Q: What chemical problem does this site pose for a binder?

A: The target, a YdhG-like domain-containing protein from Cellulomonas, presents a mostly helical surface where acidic, basic and nonpolar side chains lie close together. Our binder, a nanobody, has to fit that mixture. Every structure and outcome here is computed, and none is measured.

Q: Here are the sequences, each numbered sequentially, without an antibody numbering scheme.

Target: MARGDAPASTVEEYLDALPAADAAALRRVRDEILALVPGGDQRISYQVPCVTYRDRPLVSLSRARDHLSLHLQSPPLARALAGTVTDVRWSGATAHFTADAPPSRATLEQVVRGRIAEVDARLDARSAGRG

Starting nanobody: DVQLVESGGGLVQAGGSLRLSCAASGFTGISLYSYWGRQAPGKGREWVSGITYKRGLPAYASSVKGRFTISRDNAKNTLYLQMNNLKPEDTALYYCARLVYSLSEGEITHYWGQGTQVTVSS

Predicted starting complex, target first:
């Protein structure tokens, strides 16, 4: 595997390779998400930026040819929010947006808080279920 | 059967306070997240404040931060919204909602109360 053909190994490498407006928008969204996640961290996962919580994937961000994406990593949460969150365009577990129309703070709070709660519930159920 | 029932609304002068309650019953899944929303006449729904079930992490819309406080009493299965320094623009139907995870179906269901009216006169 040639080193020059390797995918980005850090979130900043990924973002630095994007058009300036897209990189700026994704950086702002990433920063807002991290501010909402207690003990949150970030890494590259499946070749895109991924915010983590309790060592689990929480949400991911990516750039496509004609839009930016917030990947919720939860089809059930996306379905539950799609009826009331309308400032993004939903496709499965993914919210699409553009650099000039990013998700609102209220949208990010509902997505991130819902995912935190979902991760907590699933991890706690595994511990209780072992008894 | 599942119920969310709001109370504590009413007519209040600007600068005043109200405490809303949302009593929950009949839930059998895993509660993830509860929140208050509001809807003014002729306007869309606006998220106001939410709190996670496990960790109790509160969050607030910028328009209410510093004036409203969300809390939960697990023993009474009741969500609260303390609203201080009320303004005419806070006039709305306030409703509570809950996201509940079903392990058997792998789905998250969004439950809603009917709402309680808050009217703030100038």
């Amino acid at each position: 595997m040639a080193r020059g053909d390797a995918p980005a190994s850090t979130v900043e490498e990924y973002l630095d390779a994007l058009p300036a407006a897209d990189a700026a928008a994704l950086r702002r969204v990433r920063d807002e998400i991290l501010a909402l996640v207690p003990g949150g961290d970030q890494r590259i996962s499946y070749q895109v930026p991924c915010v983590t919580y309790r060592d689990r994937p929480l949400v991911s961000l990516s750039r496509a040819r004609d839009h930016l994406s917030l990947h919720l990593q939860s089809p059930p949460l996306a379905r539950a929010l799609a009826g009331t969150v309308t400032d993004v365009r939903w496709s499965g577990a993914t919210a699409h947006f553009t650099a000039d129309a990013p998700p609102s703070r209220a949208t990010l709070e509902q997505v991130v808080r819902g995912r935190i709660a979902e991760v907590d519930a699933r991890l706690d159920a595994r511990s209780a279920g072992r008894g | 059967d599942v119920q969310l029932v709001e109370s504590g609304g009413g007519l209040v002068q600007a600068g005043g306070s109200l405490r809303l309650s949302c009593a929950a019953s009949g839930f059998t899944g895993i509660s993830l997240y509860s929140y208050w929303g509001r809807q003014a006449p002729g306007k869309g729904r606006e998220w106001v404040s939410g709190i996670t079930y496990k960790r109790g992490l509160p969050a607030y819309a910028s328009s209410v931060k510093g004036r409203f406080t969300i809390s939960r009493d697990n023993a009474k299965n009741t969500l609260y919204l303390q609203m201080n320094n009320l303004k005419p623009e806070d006039t709305a139907l306030y409703y509570c909602a809950r996201l509940v995870y079903s392990l058997s179906e792998g789905e998250i269901t969004h439950y809603w109360g009917q709402g309680t009216q808050v009217t703030v006169s100038s």

Each design alters the template, meaning the best sequence so far. What does E107R in CDR3 do?

A: It ranks lower. Binder Glu107 forms a salt bridge with target Arg79, and the arginine design has no reliable placement. Putting like charges together is the likely cause.

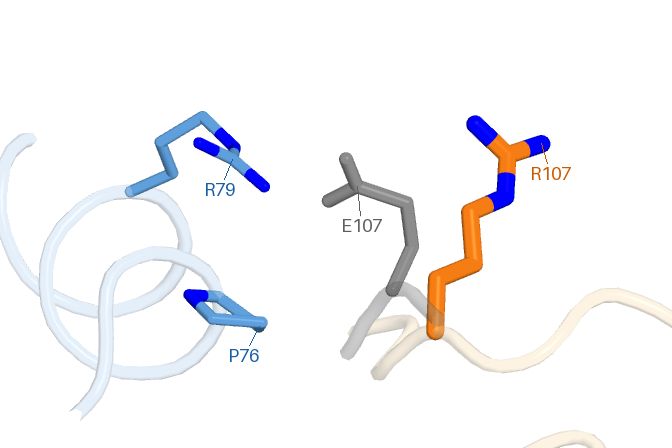
E107R is overlaid on the template's pose near target Pro76 and Arg79, with the old side chain gray, the new one orange and target residues blue. The close-ups each come from a single predicted structure, whose polar contacts are dashed; the text counts only contacts that most of the models share.

Q: What about K54S in CDR2?

A: That is predicted to be harmful. Binder Lys54 lies against target Asp120 and Asp124, pairing its charge with the latter. With serine, the arrangement becomes uncertain, probably because a short, neutral side chain cannot engage this acidic patch as well.

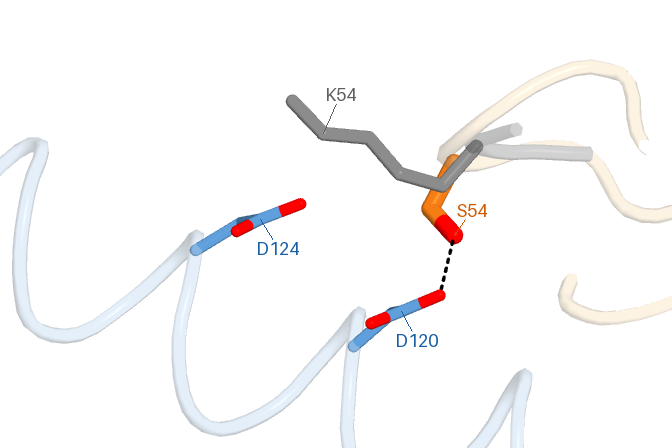
K54S is shown with target Asp120 and Asp124.

Q: How does G106D in CDR3 fare?

A: It ranks far higher and becomes the template. Glycine only grazes target Pro76, whereas aspartate forms a salt bridge with target Arg122, plausibly anchoring the loop. Binder Ile30 also gains contact with target Ala121.

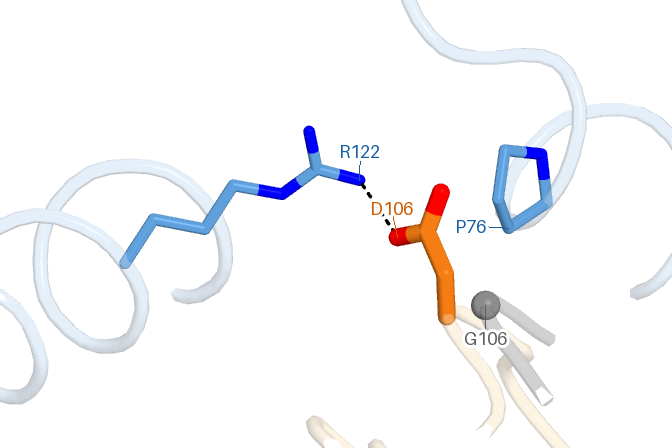
G106D appears beside target Pro76 and Arg122.

Q: And L32V in CDR1?

A: This replacement is computed to be very unfavorable. Binder Leu32 rests on target Ala117 and Glu118, while the valine design cannot be placed with confidence. Valine is shorter and branches nearer the backbone, so it may fit this helix poorly.

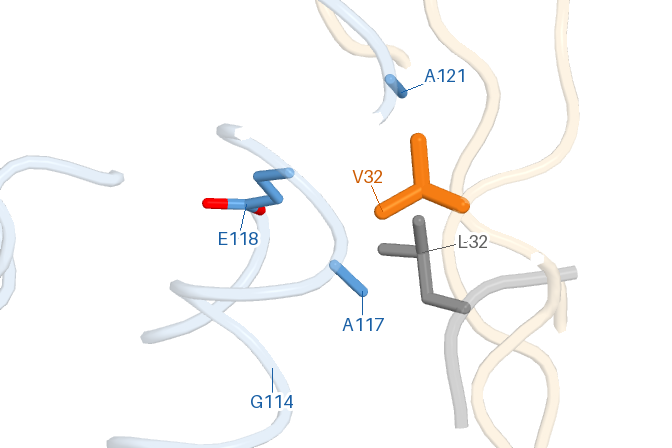
L32V is shown with target Gly114, Ala117, Glu118 and Ala121.

Q: What happens with P58T in CDR2?

A: It is predicted to be very helpful and is carried forward. In the template, binder Pro58 only brushes target Arg113; with threonine, the backbone hydrogen-bonds to it. Removing the proline ring may let the backbone settle better. Binder Tyr33 also gains a hydrogen bond to target Glu109, and binder His110 reaches target Thr84, although binder Arg55 loses its packing against target Tyr53.

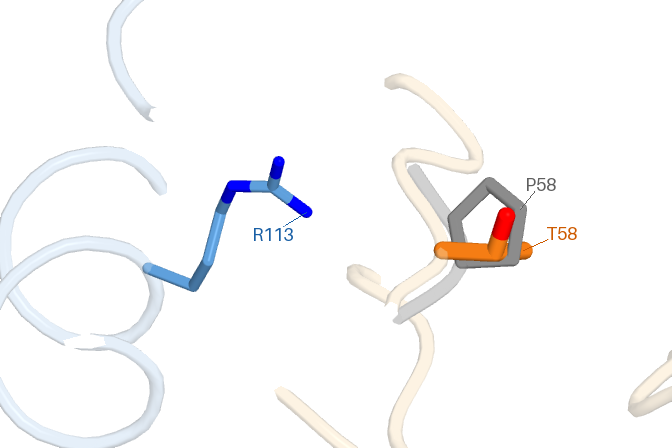
P58T appears beside target Arg113.

Q: Next door, what does L57D do?

A: The design ranks far lower. Binder Leu57 nestles among target Pro38, Arg113 and Ile116. Aspartate trades that packing for a salt bridge with the arginine, and binder Tyr33, Arg55 and Thr58 lose hydrogen bonds to the target. The charge pair apparently cannot repay those losses.

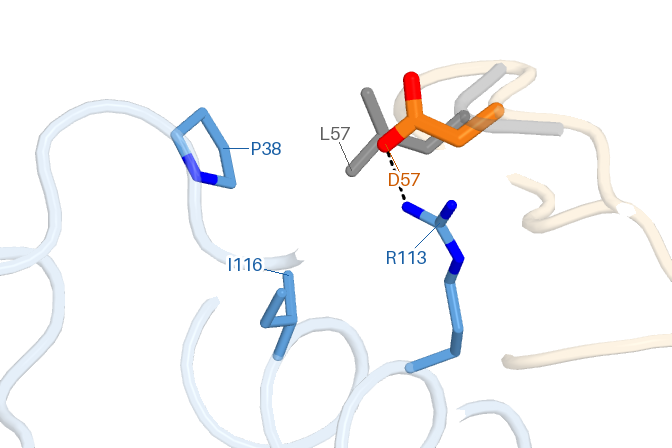
L57D is shown with target Pro38, Arg113 and Ile116.

Q: And T52P, also in CDR2?

A: It is predicted to be very harmful. Binder Thr52 lies against target Arg113, and proline leaves no dependable model of the complex. Proline restricts the backbone and lacks an amide hydrogen, so it may distort the loop.

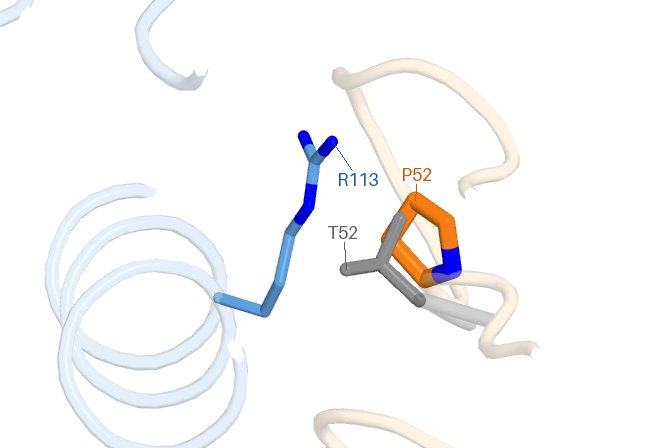
T52P appears beside target Arg113.

Q: How does Y101E in CDR3 compare?

A: It ranks far lower. Binder Tyr101 covers target Ala121 and Arg122. Glutamate forms a salt bridge with that arginine but also approaches target Glu118. Elsewhere, binder Glu105 gains a bridge to target Arg122, while binder Lys54 loses its bridge to target Asp124. Repulsion and lost contacts probably outweigh the gains.

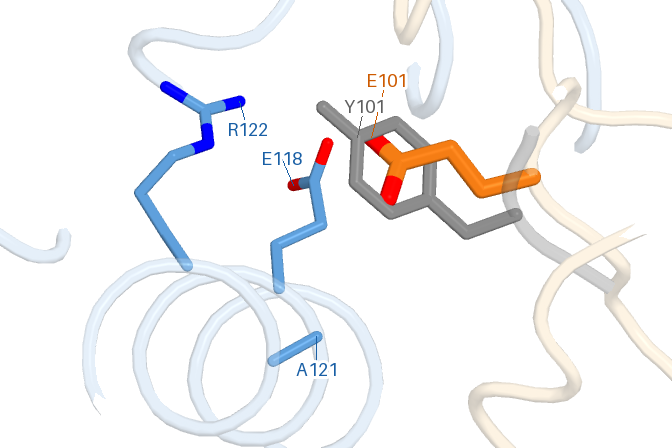
Y101E is shown with target Glu118, Ala121 and Arg122.

Q: What about D106Q?

A: That is computed to be strongly unfavorable. The salt bridge from binder Asp106 to target Arg122 gives way to a glancing contact, and binder Tyr33, Trp47 and Leu57 also lose interactions. Since glycine and glutamine both trail aspartate, negative charge seems to matter here.

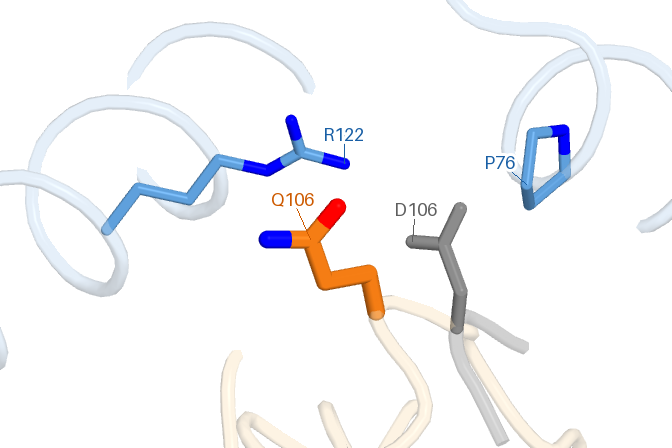
D106Q appears beside target Pro76 and Arg122.

Q: What does K54D do?

A: It is predicted to be very harmful. Binder Lys54 bridges to target Asp124 despite sitting near positive target Arg54, and the aspartate design finds no convincing placement. Together with the serine result, this suggests that target Asp120 and Asp124 set the local charge preference.

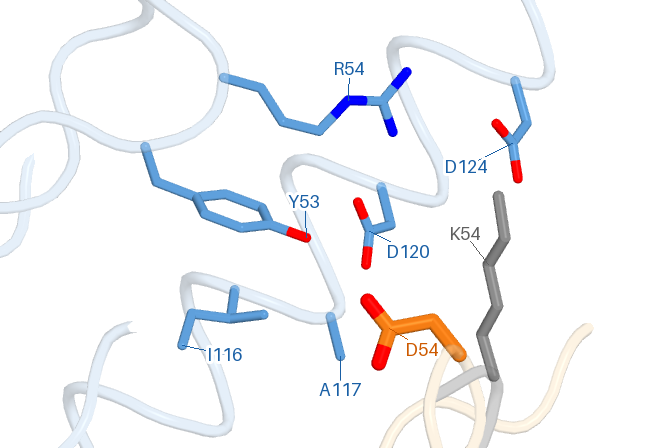
K54D is overlaid on the template's pose near target Arg54, Asp120 and Asp124.

Q: And Y101L?

A: It ranks higher and becomes the template. Leucine keeps tyrosine's contact with target Arg122, though not with target Ala121. A compact nonpolar group may suit the arginine's hydrocarbon stem, but the contacts alone do not explain the gain.

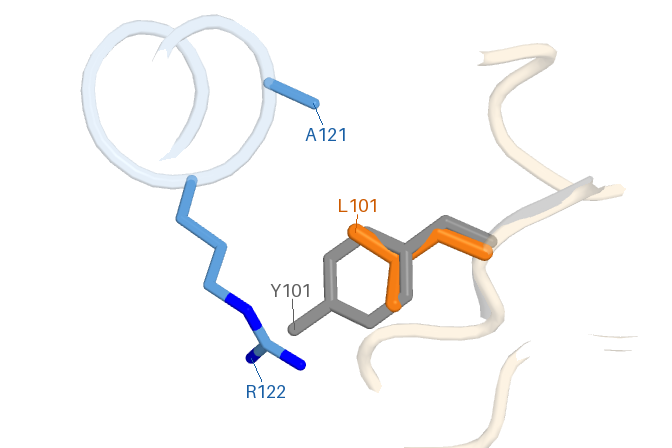
Y101L is shown with target Ala121 and Arg122.

Q: How does L57M fare?

A: It is predicted to be harmless, ranking about level, so the template keeps leucine. Methionine touches the same target residues, Pro38, Arg113 and Ile116, as might be expected of a flexible nonpolar side chain of similar size.

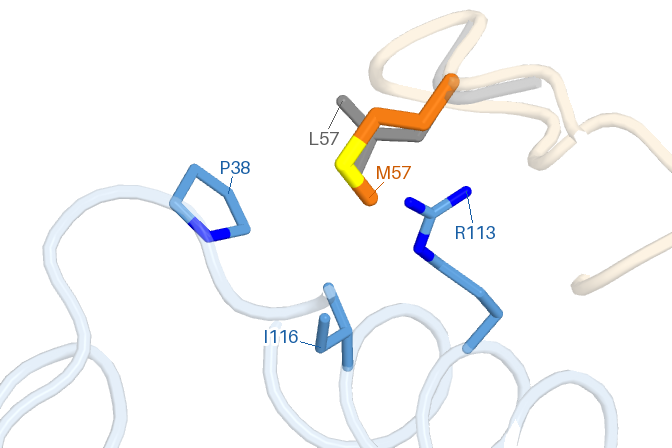
L57M appears among target Pro38, Arg113 and Ile116.

Q: What happens with L101K?

A: The replacement is computed to be very unfavorable. Binder Leu101 leans on target Arg122, whereas with lysine the nanobody's position is uncertain. Repulsion from that arginine is a plausible cause. With target Glu118 also nearby, either charge at this position may meet a like charge.

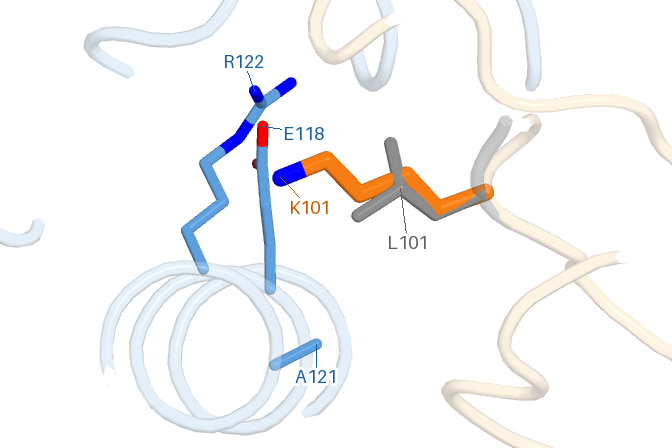
L101K is overlaid on the template's pose near target Glu118, Ala121 and Arg122.

Q: What about A59M in CDR2?

A: It ranks lower. Binder Ala59 touches target Glu109, and methionine extends to target Arg113 too. Contacts appear around target Ala80 and Thr84, but binder Tyr33, Trp47 and Leu57 lose some of their earlier packing. The added bulk may crowd its neighbors.

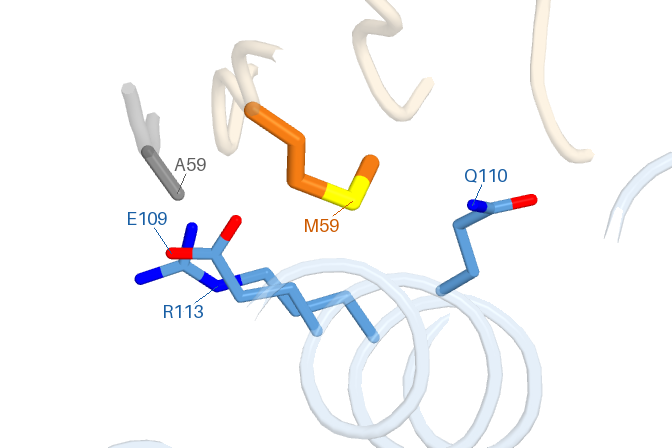
A59M is shown with target Glu109, Gln110 and Arg113.

Q: And H110A in CDR3?

A: This one is predicted to be harmless, with no clear gain, and the template stays. Binder His110 hydrogen-bonds to the backbone of target Ala80 and touches target Thr84, while alanine scarcely reaches the former. Those histidine contacts seem to contribute little overall.

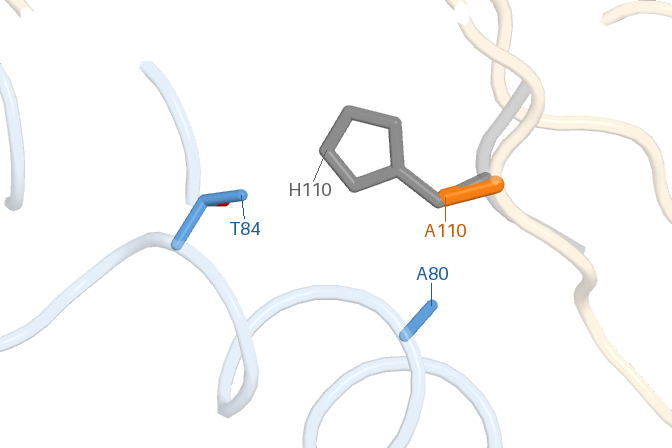
H110A appears beside target Ala80 and Thr84.

Q: What does L32V do on the current template?

A: It ranks far lower here too. Valine retains leucine's contacts with target Ala117 and Glu118, but the nanobody shifts. Binder Ile30, Tyr35 and Leu99 gain packing, while binder Tyr33 leaves target Arg113 and binder Trp47 leaves target Ala106 and Glu109. Leucine's reach may help seat the whole interface.

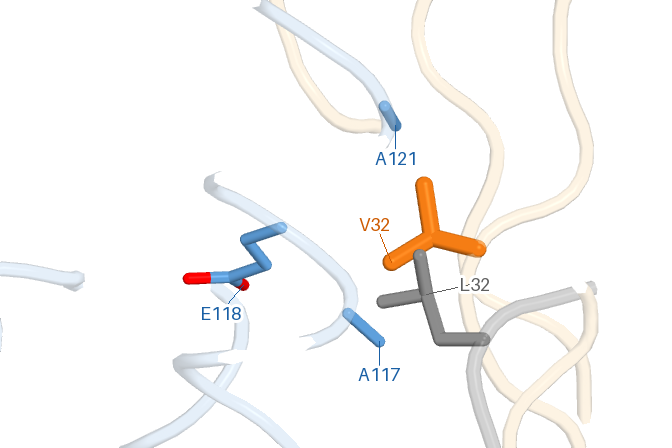
L32V is shown with target Ala117, Glu118 and Ala121.

Q: How does A59R compare?

A: It is predicted to be very harmful. Where alanine simply touches target Glu109, arginine forms a salt bridge with it and reaches target Leu36 and Arg113. It also brings positive charge near target Arg105 and Arg113, and binder Thr58 loses its backbone hydrogen bond. Crowding may again be responsible, now compounded by repulsion.

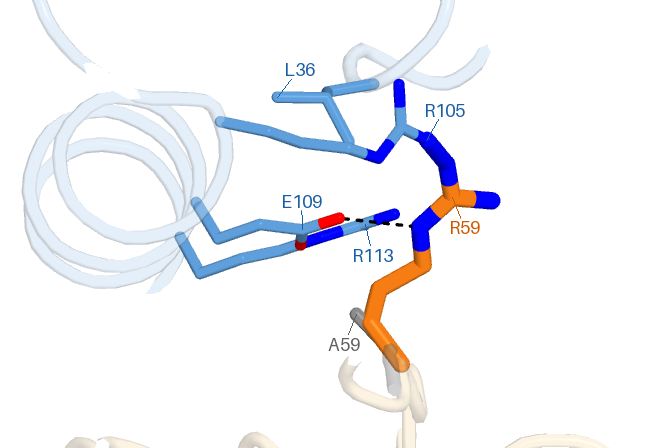
A59R appears among target Leu36, Arg105, Glu109 and Arg113.

Q: And L57H?

A: That is computed to be strongly unfavorable. Histidine keeps leucine's contacts with target Pro38 and Arg113 and hydrogen-bonds to the latter, but misses target Ile116. Binder Thr58 loses its backbone bond to that arginine, and binder His110 leaves target Thr84. As with aspartate, a polar group here may draw the arginine away from the binder's backbone.

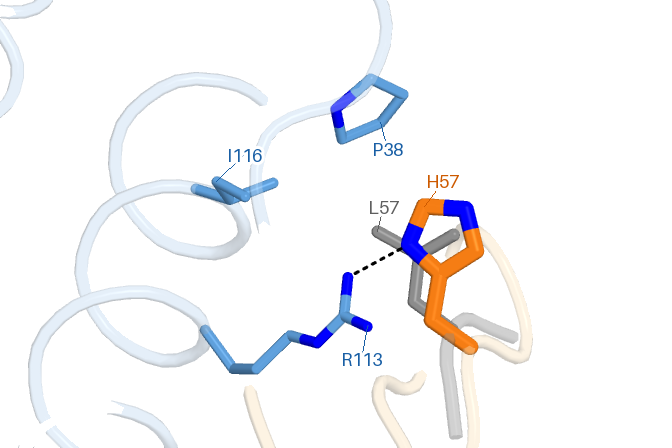
L57H is shown with target Pro38, Arg113 and Ile116.

Q: Which design is best overall?

A: The one combining G106D, P58T and Y101L. It ranks far higher than the start, and its interface is predicted with confidence.

Its sequence is: DVQLVESGGGLVQAGGSLRLSCAASGFTGISLYSYWGRQAPGKGREWVSGITYKRGLTAYASSVKGRFTISRDNAKNTLYLQMNNLKPEDTALYYCARLVLSLSEDEITHYWGQGTQVTVSS

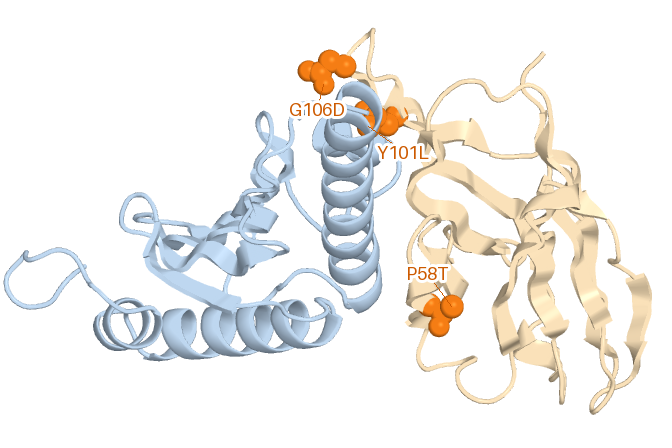
The final complex shows the target in pale blue and the binder in pale orange, with side chains that differ from the start as orange spheres.

Q: What does this target want from a binder?

A: The predictions favor well-placed charges: binder Lys54 facing target Asp124, binder Asp106 facing target Arg122, and binder Glu107 facing target Arg79. They also favor nonpolar packing, with leucine at binder positions 32 and 101 and leucine or methionine at 57. Around target Arg113, they prefer binder Thr52, Thr58 with its backbone hydrogen bond, and a small Ala59. Binder position 110 tolerates alanine, while binder Trp47 and Ile108 make modelled contacts that no replacement tests.

The predictions disfavor reversing the paired charges at binder positions 54 and 107, or neutralizing those at 54 and 106. They also argue against valine at 32, proline at 52, polar groups at 57, bulk at 59 and either charge at 101. On this mixed surface, a new salt bridge is expected to help only if it spares the packing and hydrogen bonds around it.